# Mutating a nanobody against a hemerythrin-like protein

The target is a hemerythrin-like domain-containing protein from an Alphaproteobacteria bacterium.

Target sequence: MIDAEHAELVNILNDMTEGYRSKDIGHCKESWQLFCEKLEQHFDSEEKIMASFNYVKEEHNNCHQKILGQTLAVGRDCETLEDWRGCLYQIRDEILSQILRHDLHFAEHLIGIGYNEH

Starting nanobody, numbered sequentially along the chain: QVQLVESGGGLVQAGGSLRLSCAASGSILSALVNGWYRQAPGKQRELVAAIFRRGITLYADSVKGRFTLSRDNAKNTVYLQMNSLKPEDTAVYYCNVYYYYDYWGQGTQVTVSS

In silico complex, binder last:
């Protein structure tokens, strides 16, 4: 379920924050890499669900690509703790918000195609 | 160590097509992301296309609909099919693999004449 996958993403972000608080750059990088991997897994699951209803929407998939690209760009060049502080801010306040808003639209969309009404 | 062998660049007229290949050697089998960047003279290196481990693929806006990135995991190879080429696509194209570290090819020149 999408809610379990959201909890996983939040837990990884919390692990990344703990890496920052512990001044552990390696842990920050490992957590960010895991976040990217699990984010792609999450979006891949959503795309497969949409396709199983014979309903593929380019705008939906383009949003996944944009969010993944942003997440990759944010952490790829981070080297110092201050870099990771900036990365954490961006992921928490910009990227996570986009993920959650996107998934709300996705859930509303599923209701519309698989369950009619009110 | 990962070594990247690029091929398929060259000179082509506007509207033409090229197919770039990037074969990786060594033990890297599942990159976090694999793709192509390009750098034109006097410009910064820019992303062209990237494919993530599970297959989600992103493209620069300037190449969407014209370029197609694909991957053959059995051959450890990524391909960039470039169609409807324009003079502004002229650049050195670099293969990139990311798994803990960035690995880069030496680059292959693509020149599109008008």
């Amino acid at each position: 379920m999408i809610d379990a996958e959201h909890a996983e993403l939040v837990n990884i972000l919390n692990d990344m924050t703990e890496g920052y608080r512990s001044k552990d750059i390696g842990h920050c990088k490992e957590s960010w890499q895991l976040f990217c991997e699990k984010l792609e897994q999450h979006f891949d699951s959503e795309e497969k669900i949409m396709a199983s209803f014979n309903y593929v929407k380019e705008e939906h998939n383009n949003c996944h690509q944009k969010i993944l690209g942003q997440t990759l760009a944010v952490g790829r060049d981070c080297e110092t703790l201050e870099d990771w502080r900036g990365c954490l801010y961006q992921i928490r306040d910009e990227i996570l918000s986009q993920i959650l808003r996107h998934d709300l639209h996705f859930a509303e969309h599923l209701i519309g195609i698989g369950y009619n009404e009110h | 160590q990962v070594q990247l062998v690029e091929s398929g660049g060259g000179l082509v007229q506007a509207g033409g097509s090229l197919r770039l290949s990037c074969a990786a050697s060594g033990s890297i089998l599942s990159a976090l992301v694999n793709g192509w960047y390009r750098q034109a003279p006097g410009k910064q290196r820019e992303l062209v296309a990237a494919i993530f481990r599970r297959g989600i693929t992103l493209y620069a806006d300037s190449v969407k609909g014209r370029f197609t990135l694909s991957r053959d995991n059995a051959k450890n190879t990524v391909y960039l099919q470039m169609n409807s080429l324009k003079p502004e696509d002229t650049a050195v194209y670099y293969c990139n693999v990311y798994y803990y570290y960035d690995y880069w090819g030496q680059g292959t020149q693509v020149t599109v004449s008008s």

All structures and outcomes here come from computation, and no affinity has been measured.

## Step 1: V33L and Y98I

The binder's Val33, in CDR1, rests against target Leu72. Its Tyr98, in CDR3, contacts target Trp32, Gln33 and Arg76 and hydrogen-bonds to Gln33. The double mutant is a far poorer predicted binder, and the starting design remains the parent sequence. No reliable complex emerges, and either mutation could be responsible.

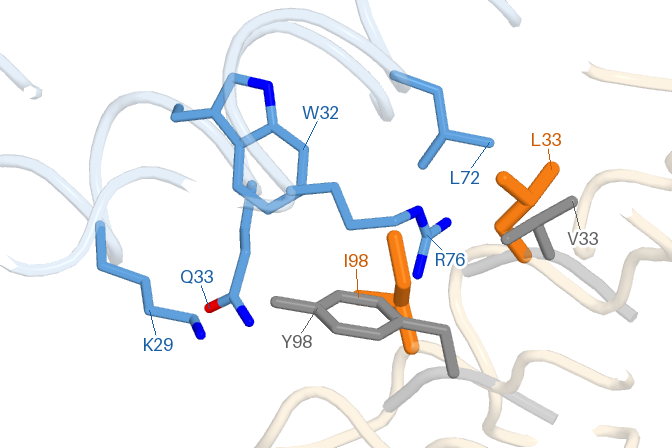
Y98I and V33L near target Trp32, Gln33, Leu72 and Arg76, with old side chains gray, new ones orange and target residues blue. In every panel, a dashed line is a polar contact in that particular model; a bond that most other predictions lack is treated as absent in the text.

## Step 2: Y98L

Only the binder's Tyr98 changes, giving up the ring that lies against target Trp32, Gln33 and Arg76. The result is a better predicted binder and becomes the parent sequence. Leu98 keeps the Trp32 contact. Elsewhere, the binder's Leu32 and Tyr99 backbone engage target Gln33, and its Arg54 gains a salt bridge to target Glu40. A smaller hydrophobic side chain may let the loops settle closer.

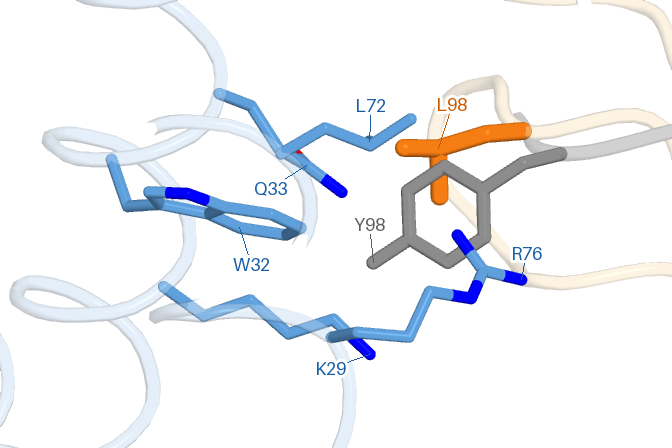
Y98L with target Trp32, Gln33, Leu72 and Arg76.

## Step 3: R54N and Y99L

In CDR2, the binder's Arg54 lies across target Glu40, Gln41 and Asp44, pairing with Glu40 and hydrogen-bonding to Gln41. Its Tyr99 bonds to target Gln33 through the backbone. Changing both gives a far poorer predicted binder, with no dependable pose. Removing a positive charge from an acidic patch is a plausible cause, although Y99L may contribute.

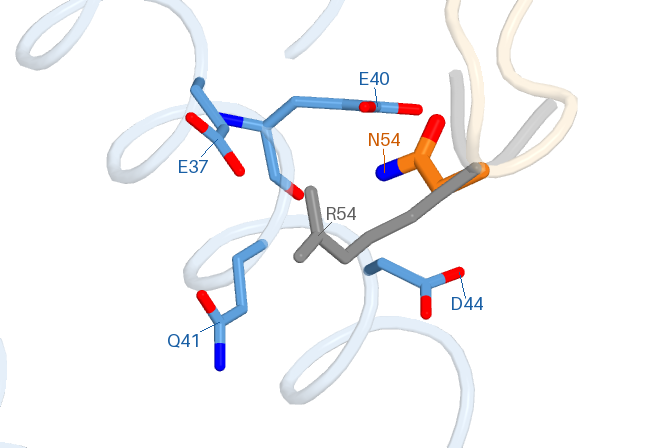
R54N on the parent's pose, with target Glu40, Gln41 and Asp44.

## Step 4: L32M

The binder's Leu32 touches target Gln33, Cys36 and Glu37. With methionine, the design is neither a better nor a poorer predicted binder, so leucine stays. Met32 reaches Gln33 and Cys36 but not Glu37, and the salt bridge from binder Arg54 lapses. This position seems to tolerate another hydrophobic shape.

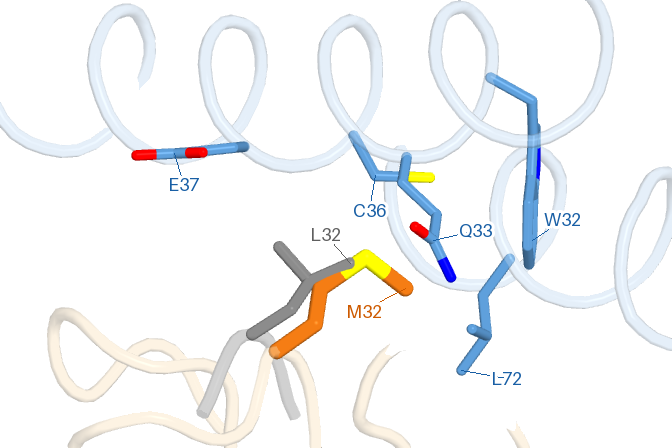
L32M with target Gln33, Cys36 and Glu37.

## Step 5: R54I and D102N

Both mutations remove a salt bridge: binder Arg54 pairs with target Glu40, and binder Asp102, in CDR3, with target Arg76. This variant is a much poorer predicted binder and cannot be placed with confidence. Charge complementarity probably matters, but the two losses cannot be weighed separately.

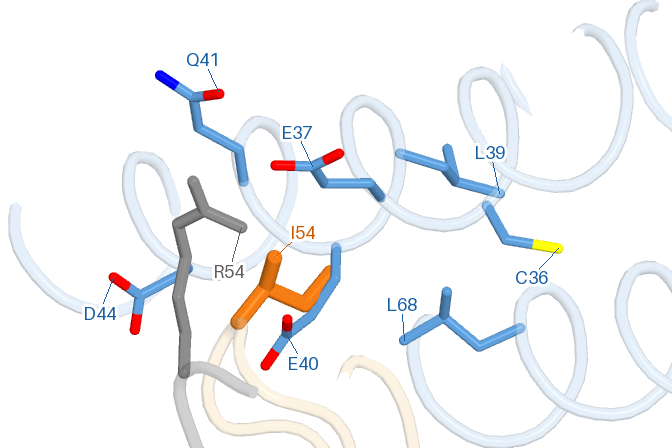
R54I on the parent's pose, with target Glu40, Gln41 and Asp44.

## Step 6: R54G

Glycine strips away the binder side chain that covers target Glu40, Gln41 and Asp44. That change alone makes a far poorer predicted binder. Gly54 retains the backbone hydrogen bond to Glu40 and nothing else. Arginine's reach and charge therefore appear important, though glycine may also loosen the loop.

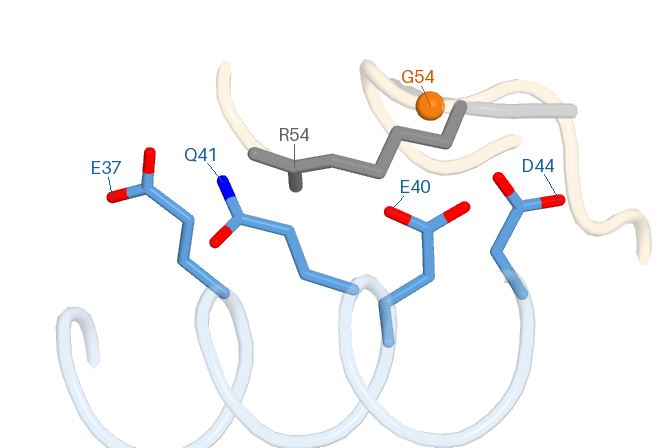
R54G with target Glu40, Gln41 and Asp44.

## Step 7: F52E and Y99V

The binder's Phe52, in CDR2, sits against target Glu40, Leu68 and Leu72, while its Tyr99 backbone bonds to target Gln33. A far poorer predicted binder results, without a credible pose. Glutamate would bring a negative charge next to two leucines and another glutamate, a likely penalty that cannot be separated from Y99V.

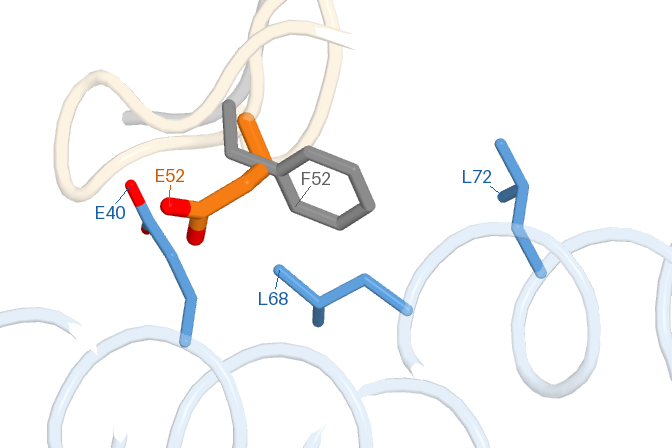
F52E on the parent's pose, with target Glu40, Leu68 and Leu72.

## Step 8: V33T and L58V

The binder's Val33 contacts target Leu72, and its Leu58, in CDR2, contacts target Gln65. Together the mutations yield a better predicted binder, which is carried forward. Thr33 still meets Leu72, while Val58 adds target Leu68 and Gly69 to its Gln65 contact. Binder Tyr100 gains packing against target Lys29, although binder Leu98 loosens from target Trp32 and binder Arg54 loses its hydrogen bond to target Gln41. The shorter valine may fit the helix more closely, but neither mutation is tested alone.

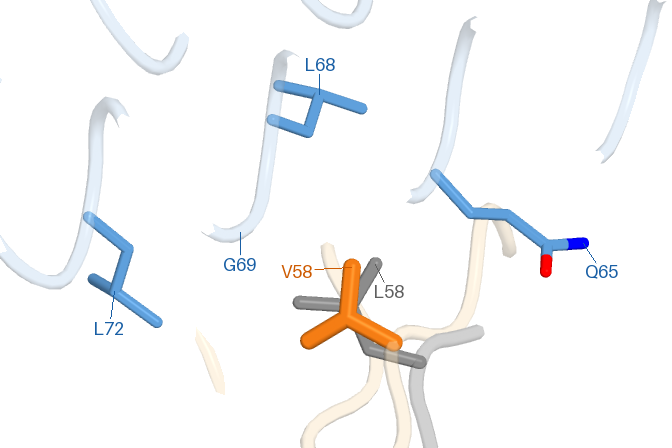
L58V with target Gln65, Leu68 and Gly69.

## Step 9: I56E

In CDR2, the binder's Ile56 nestles among target Glu40, Phe43, Asp44, Glu47 and Leu68, with a backbone hydrogen bond to Glu40. The glutamate variant is a far poorer predicted binder. No convincing complex forms, probably because a carboxylate suits neither the hydrophobic residues nor the acids around them.

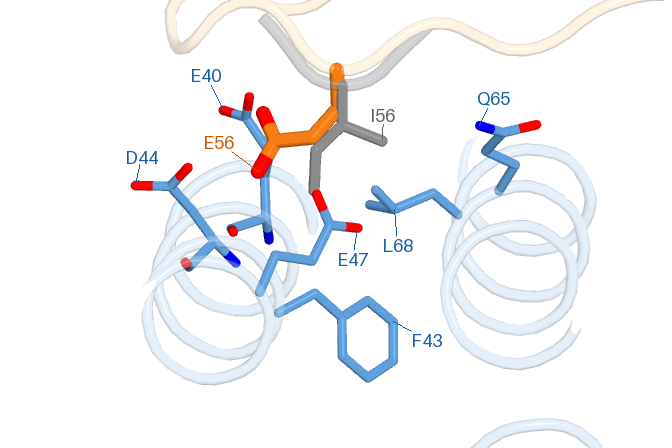
I56E on the parent's pose, with target Glu40, Phe43, Asp44, Glu47 and Leu68.

## Step 10: R53K, Y99S and Y101D

The binder's Arg53, in CDR2, forms a salt bridge with target Glu37. Its Tyr99 backbone bonds to target Gln33, and its Tyr101 grazes target Lys29. The triple mutant is a much poorer predicted binder. Lys53 and Ser99 preserve their predecessors' bonds, but Asp101 makes no lasting contact, and binder Leu32 comes away from the target. New contacts from binder Leu47 and Leu98 suggest a shifted pose, with no single mutation clearly at fault.

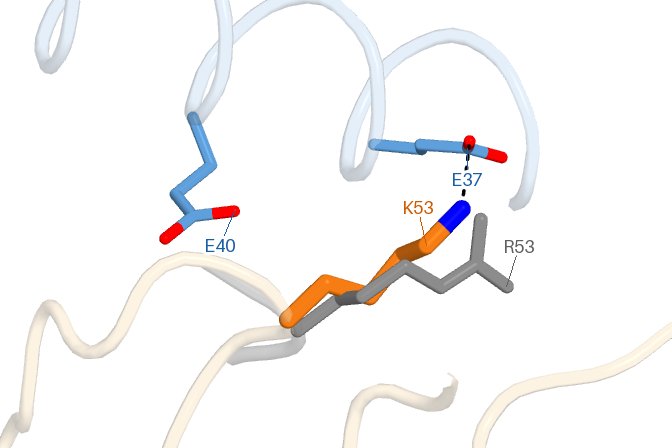
R53K with target Glu37 and Glu40.

## Step 11: L32R, F52V and R53A

The binder's Leu32 touches target Gln33, Cys36 and Glu37, its Phe52 covers target Glu40, Leu68 and Leu72, and its Arg53 pairs with Glu37. Replacing all three produces a far poorer predicted binder with no settled pose. Hydrophobic packing and a salt bridge are disturbed at once, so the cause cannot be narrowed down.

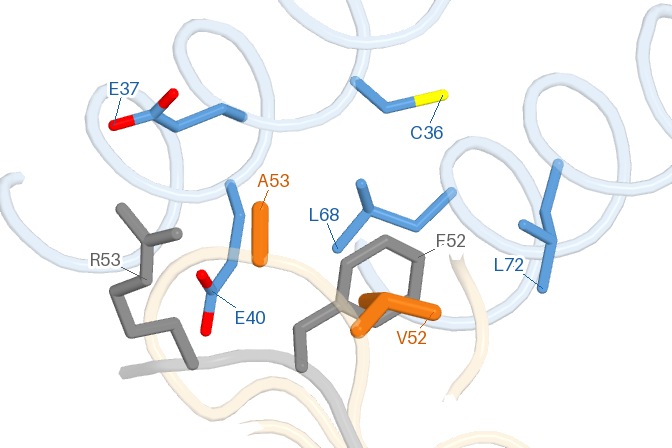
F52V and R53A on the parent's pose, with target Glu37, Glu40, Leu68 and Leu72.

## Step 12: Y99S

The binder's Tyr99 engages target Gln33 only through its backbone. With serine there, the design is a far poorer predicted binder and has no reliable pose. The contacts do not explain this, since serine can make the same bond.

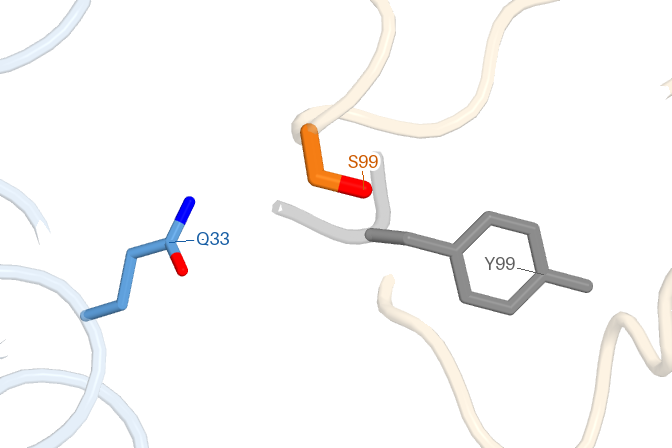
Y99S on the parent's pose, with target Gln33.

## Step 13: Y99G

Glycine now replaces the same binder tyrosine, whose backbone bonds to target Gln33. This too is a far poorer predicted binder, lacking a trustworthy complex. In this parent sequence the ring may help shape CDR3, though that is conjecture.

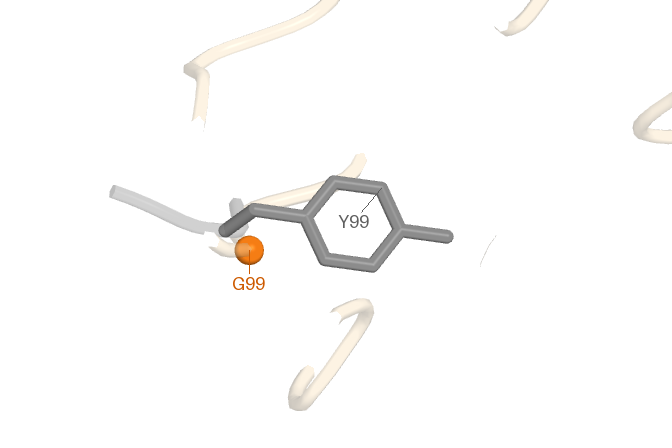
Y99G on the parent's pose, with no target residue near enough to draw.

## Step 14: F52Y, R53H and Y100K

The binder's Phe52 contacts target Glu40, Leu68 and Leu72, and its Arg53 pairs with target Glu37. Its Tyr100 lies against target Lys29 and Glu30, with backbone bonds to Lys29 and Gln33. The combination is a much poorer predicted binder and finds no confident placement. An added hydroxyl near the leucines, a largely uncharged histidine or a lysine beside target Lys29 could each contribute.

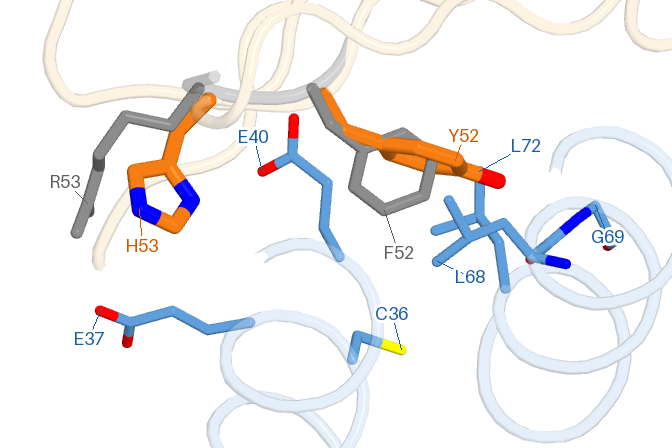
F52Y and R53H on the parent's pose, with target Glu37, Glu40, Leu68 and Leu72.

## Step 15: D102E

The binder's Asp102 makes a salt bridge to target Arg76. Lengthening it by one methylene gives a poorer predicted binder. Glu102 keeps the bridge and also packs against Arg76, and binder Leu98 regains target Trp32, so lost contacts are not the explanation. The more flexible side chain may cost more to hold in place.

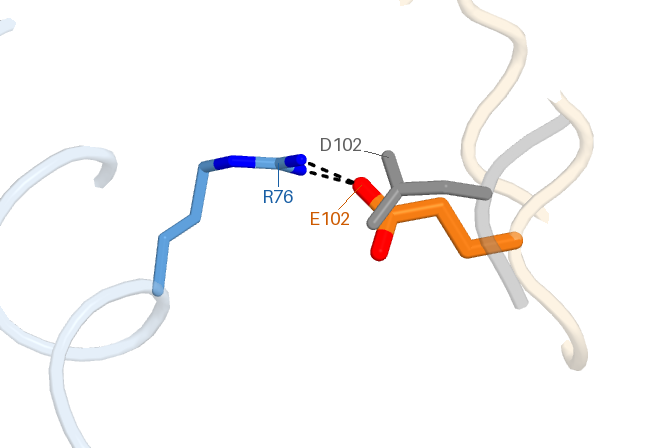
D102E with target Arg76.

## Step 16: T33L, R54K and L98Y

The binder's Thr33 touches target Leu72, and its Arg54 spans target Glu40, Gln41 and Asp44. Its Leu98 only brushes target Trp32, Gln33, Leu72 and Arg76. The variant is a far poorer predicted binder, with no dependable pose. Lysine conserves the charge, but it arrives with a reversal of step 2 and the bulkier Leu33 of step 1, so its own effect is unknown.

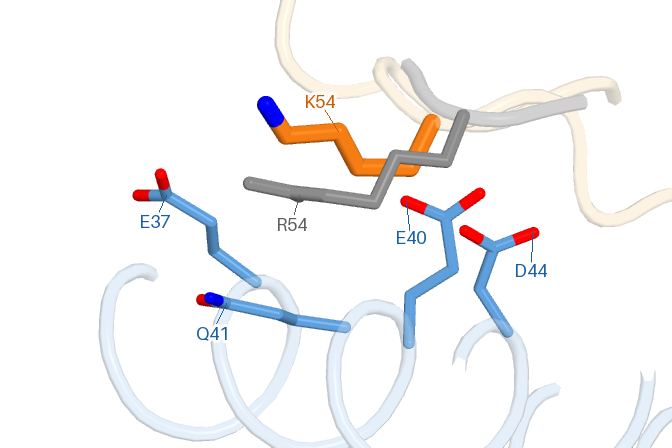
R54K on the parent's pose, with target Glu40, Gln41 and Asp44.

## Step 17: L29A, R53K and Y99S

The binder's Leu29, in CDR1, has no stable target contact. Its Arg53 pairs with target Glu37, and its Tyr99 backbone bonds to target Gln33. This set makes a better predicted binder and becomes the parent sequence.

Ala29 remains off the interface, Lys53 keeps the salt bridge and adds a backbone bond to target Glu40, and Ser99 holds Gln33. Binder Trp104 now meets target Arg76, while binder Val58 leaves target Leu68 and binder Tyr100 leaves target Lys29. Y99S is costly alone, and also with R53K and Y101D in step 10, so its effect evidently depends on context. Ala29 may alter how the loops sit, but the contacts do not establish this.

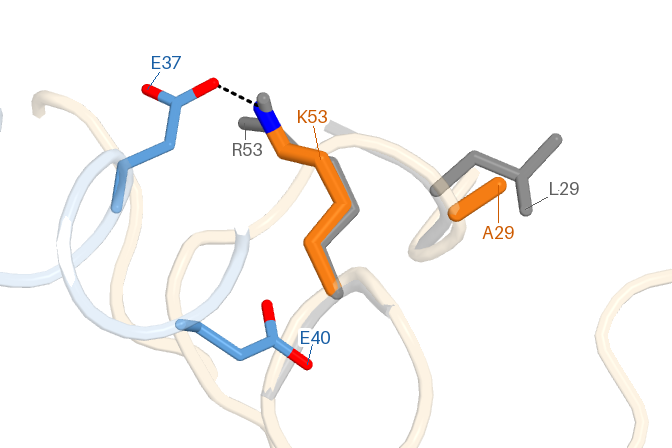
R53K and L29A, with target Glu37 and Glu40.

## Step 18: T33S

The binder's Thr33 rests on target Leu72, and serine removes its methyl group. The mutant is a poorer predicted binder. Ser33 hardly reaches Leu72, suggesting that the methyl supplies useful packing. A salt bridge gained between binder Arg54 and target Glu40 does not compensate.

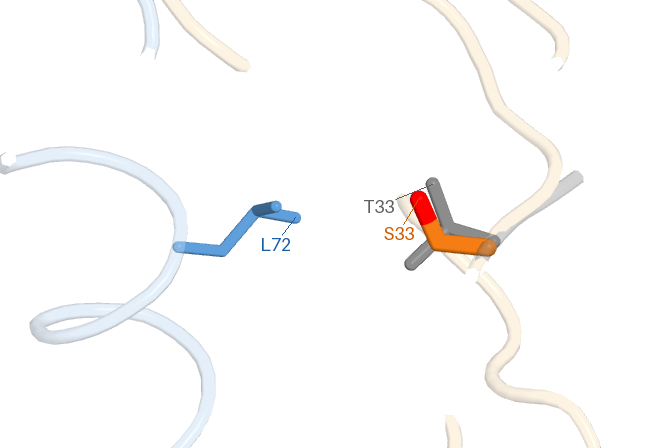
T33S with target Leu72.

## Step 19: L32V and Y100G

The binder's Leu32 contacts target Gln33, Cys36 and Glu37, while its Tyr100 only skims target Glu30 and Gln33. The pair is about as good a predicted binder as the parent sequence, which is retained. Val32 makes only faint contact, but Gly100 takes over the backbone bond to Gln33 from binder Ser99, and binder Leu98 packs against Gln33. Gains and losses may cancel.

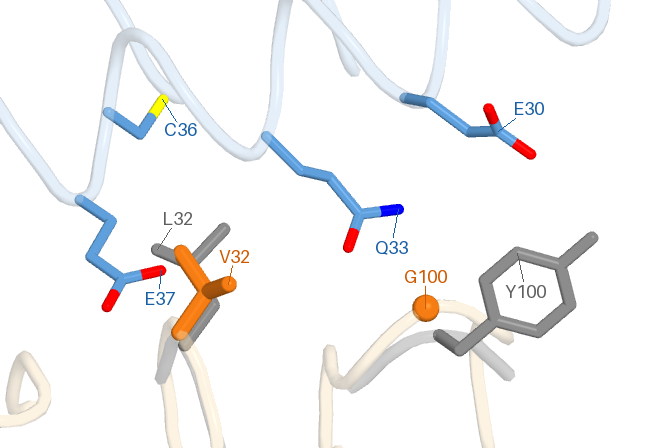
L32V and Y100G with target Glu30, Gln33, Cys36 and Glu37.

## The resulting design

The best design comes from step 17 and carries L29A, V33T, R53K, L58V, Y98L and Y99S. It is a far better predicted binder than the starting nanobody, and its interface is modelled with confidence.

Final sequence: QVQLVESGGGLVQAGGSLRLSCAASGSIASALTNGWYRQAPGKQRELVAAIFKRGITVYADSVKGRFTLSRDNAKNTVYLQMNSLKPEDTAVYYCNVLSYYDYWGQGTQVTVSS

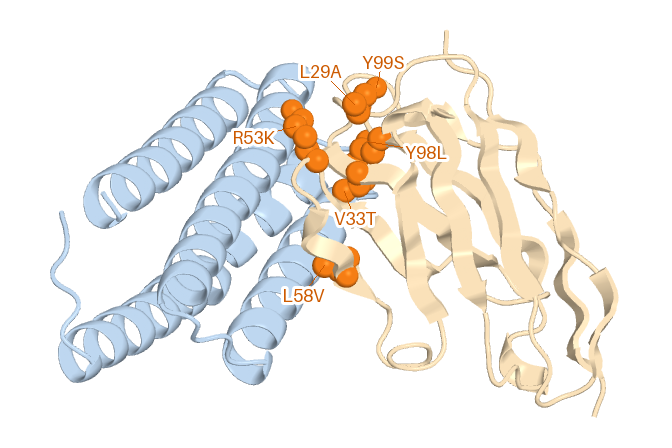
The final complex, with the target pale blue, the binder pale orange and side chains that differ from the start as orange spheres.

## What this target asks of a binder

The predictions favor a CDR2 that matches both the acidic and the hydrophobic parts of the target's helices. Binder position 53 suits lysine or arginine opposite target Glu37, and position 54 suits arginine across target Glu40, Gln41 and Asp44. Binder Phe52 and Ile56 cover the patch formed by target Phe43, Leu68 and Leu72, while the loop's backbone hydrogen-bonds to Glu40.

Around this core, compact side chains are favored. Binder Thr33 against target Leu72 and Val58 against target Gln65 and Gly69 succeed as a pair, and leucine outperforms tyrosine at position 98, beside target Trp32. Target Arg76 is best met by the binder's short Asp102, supported by its Tyr37, Asn96 and Trp104. Binder positions 32 and 100 appear more forgiving.

The predictions argue against an acid at binder position 56, and probably at 52, and against removing the Arg54 side chain, trimming Thr33 to serine or lengthening Asp102. Position 99 calls for caution: although it touches the target only through its backbone, replacing its tyrosine succeeds here only with serine in the company of L29A and R53K.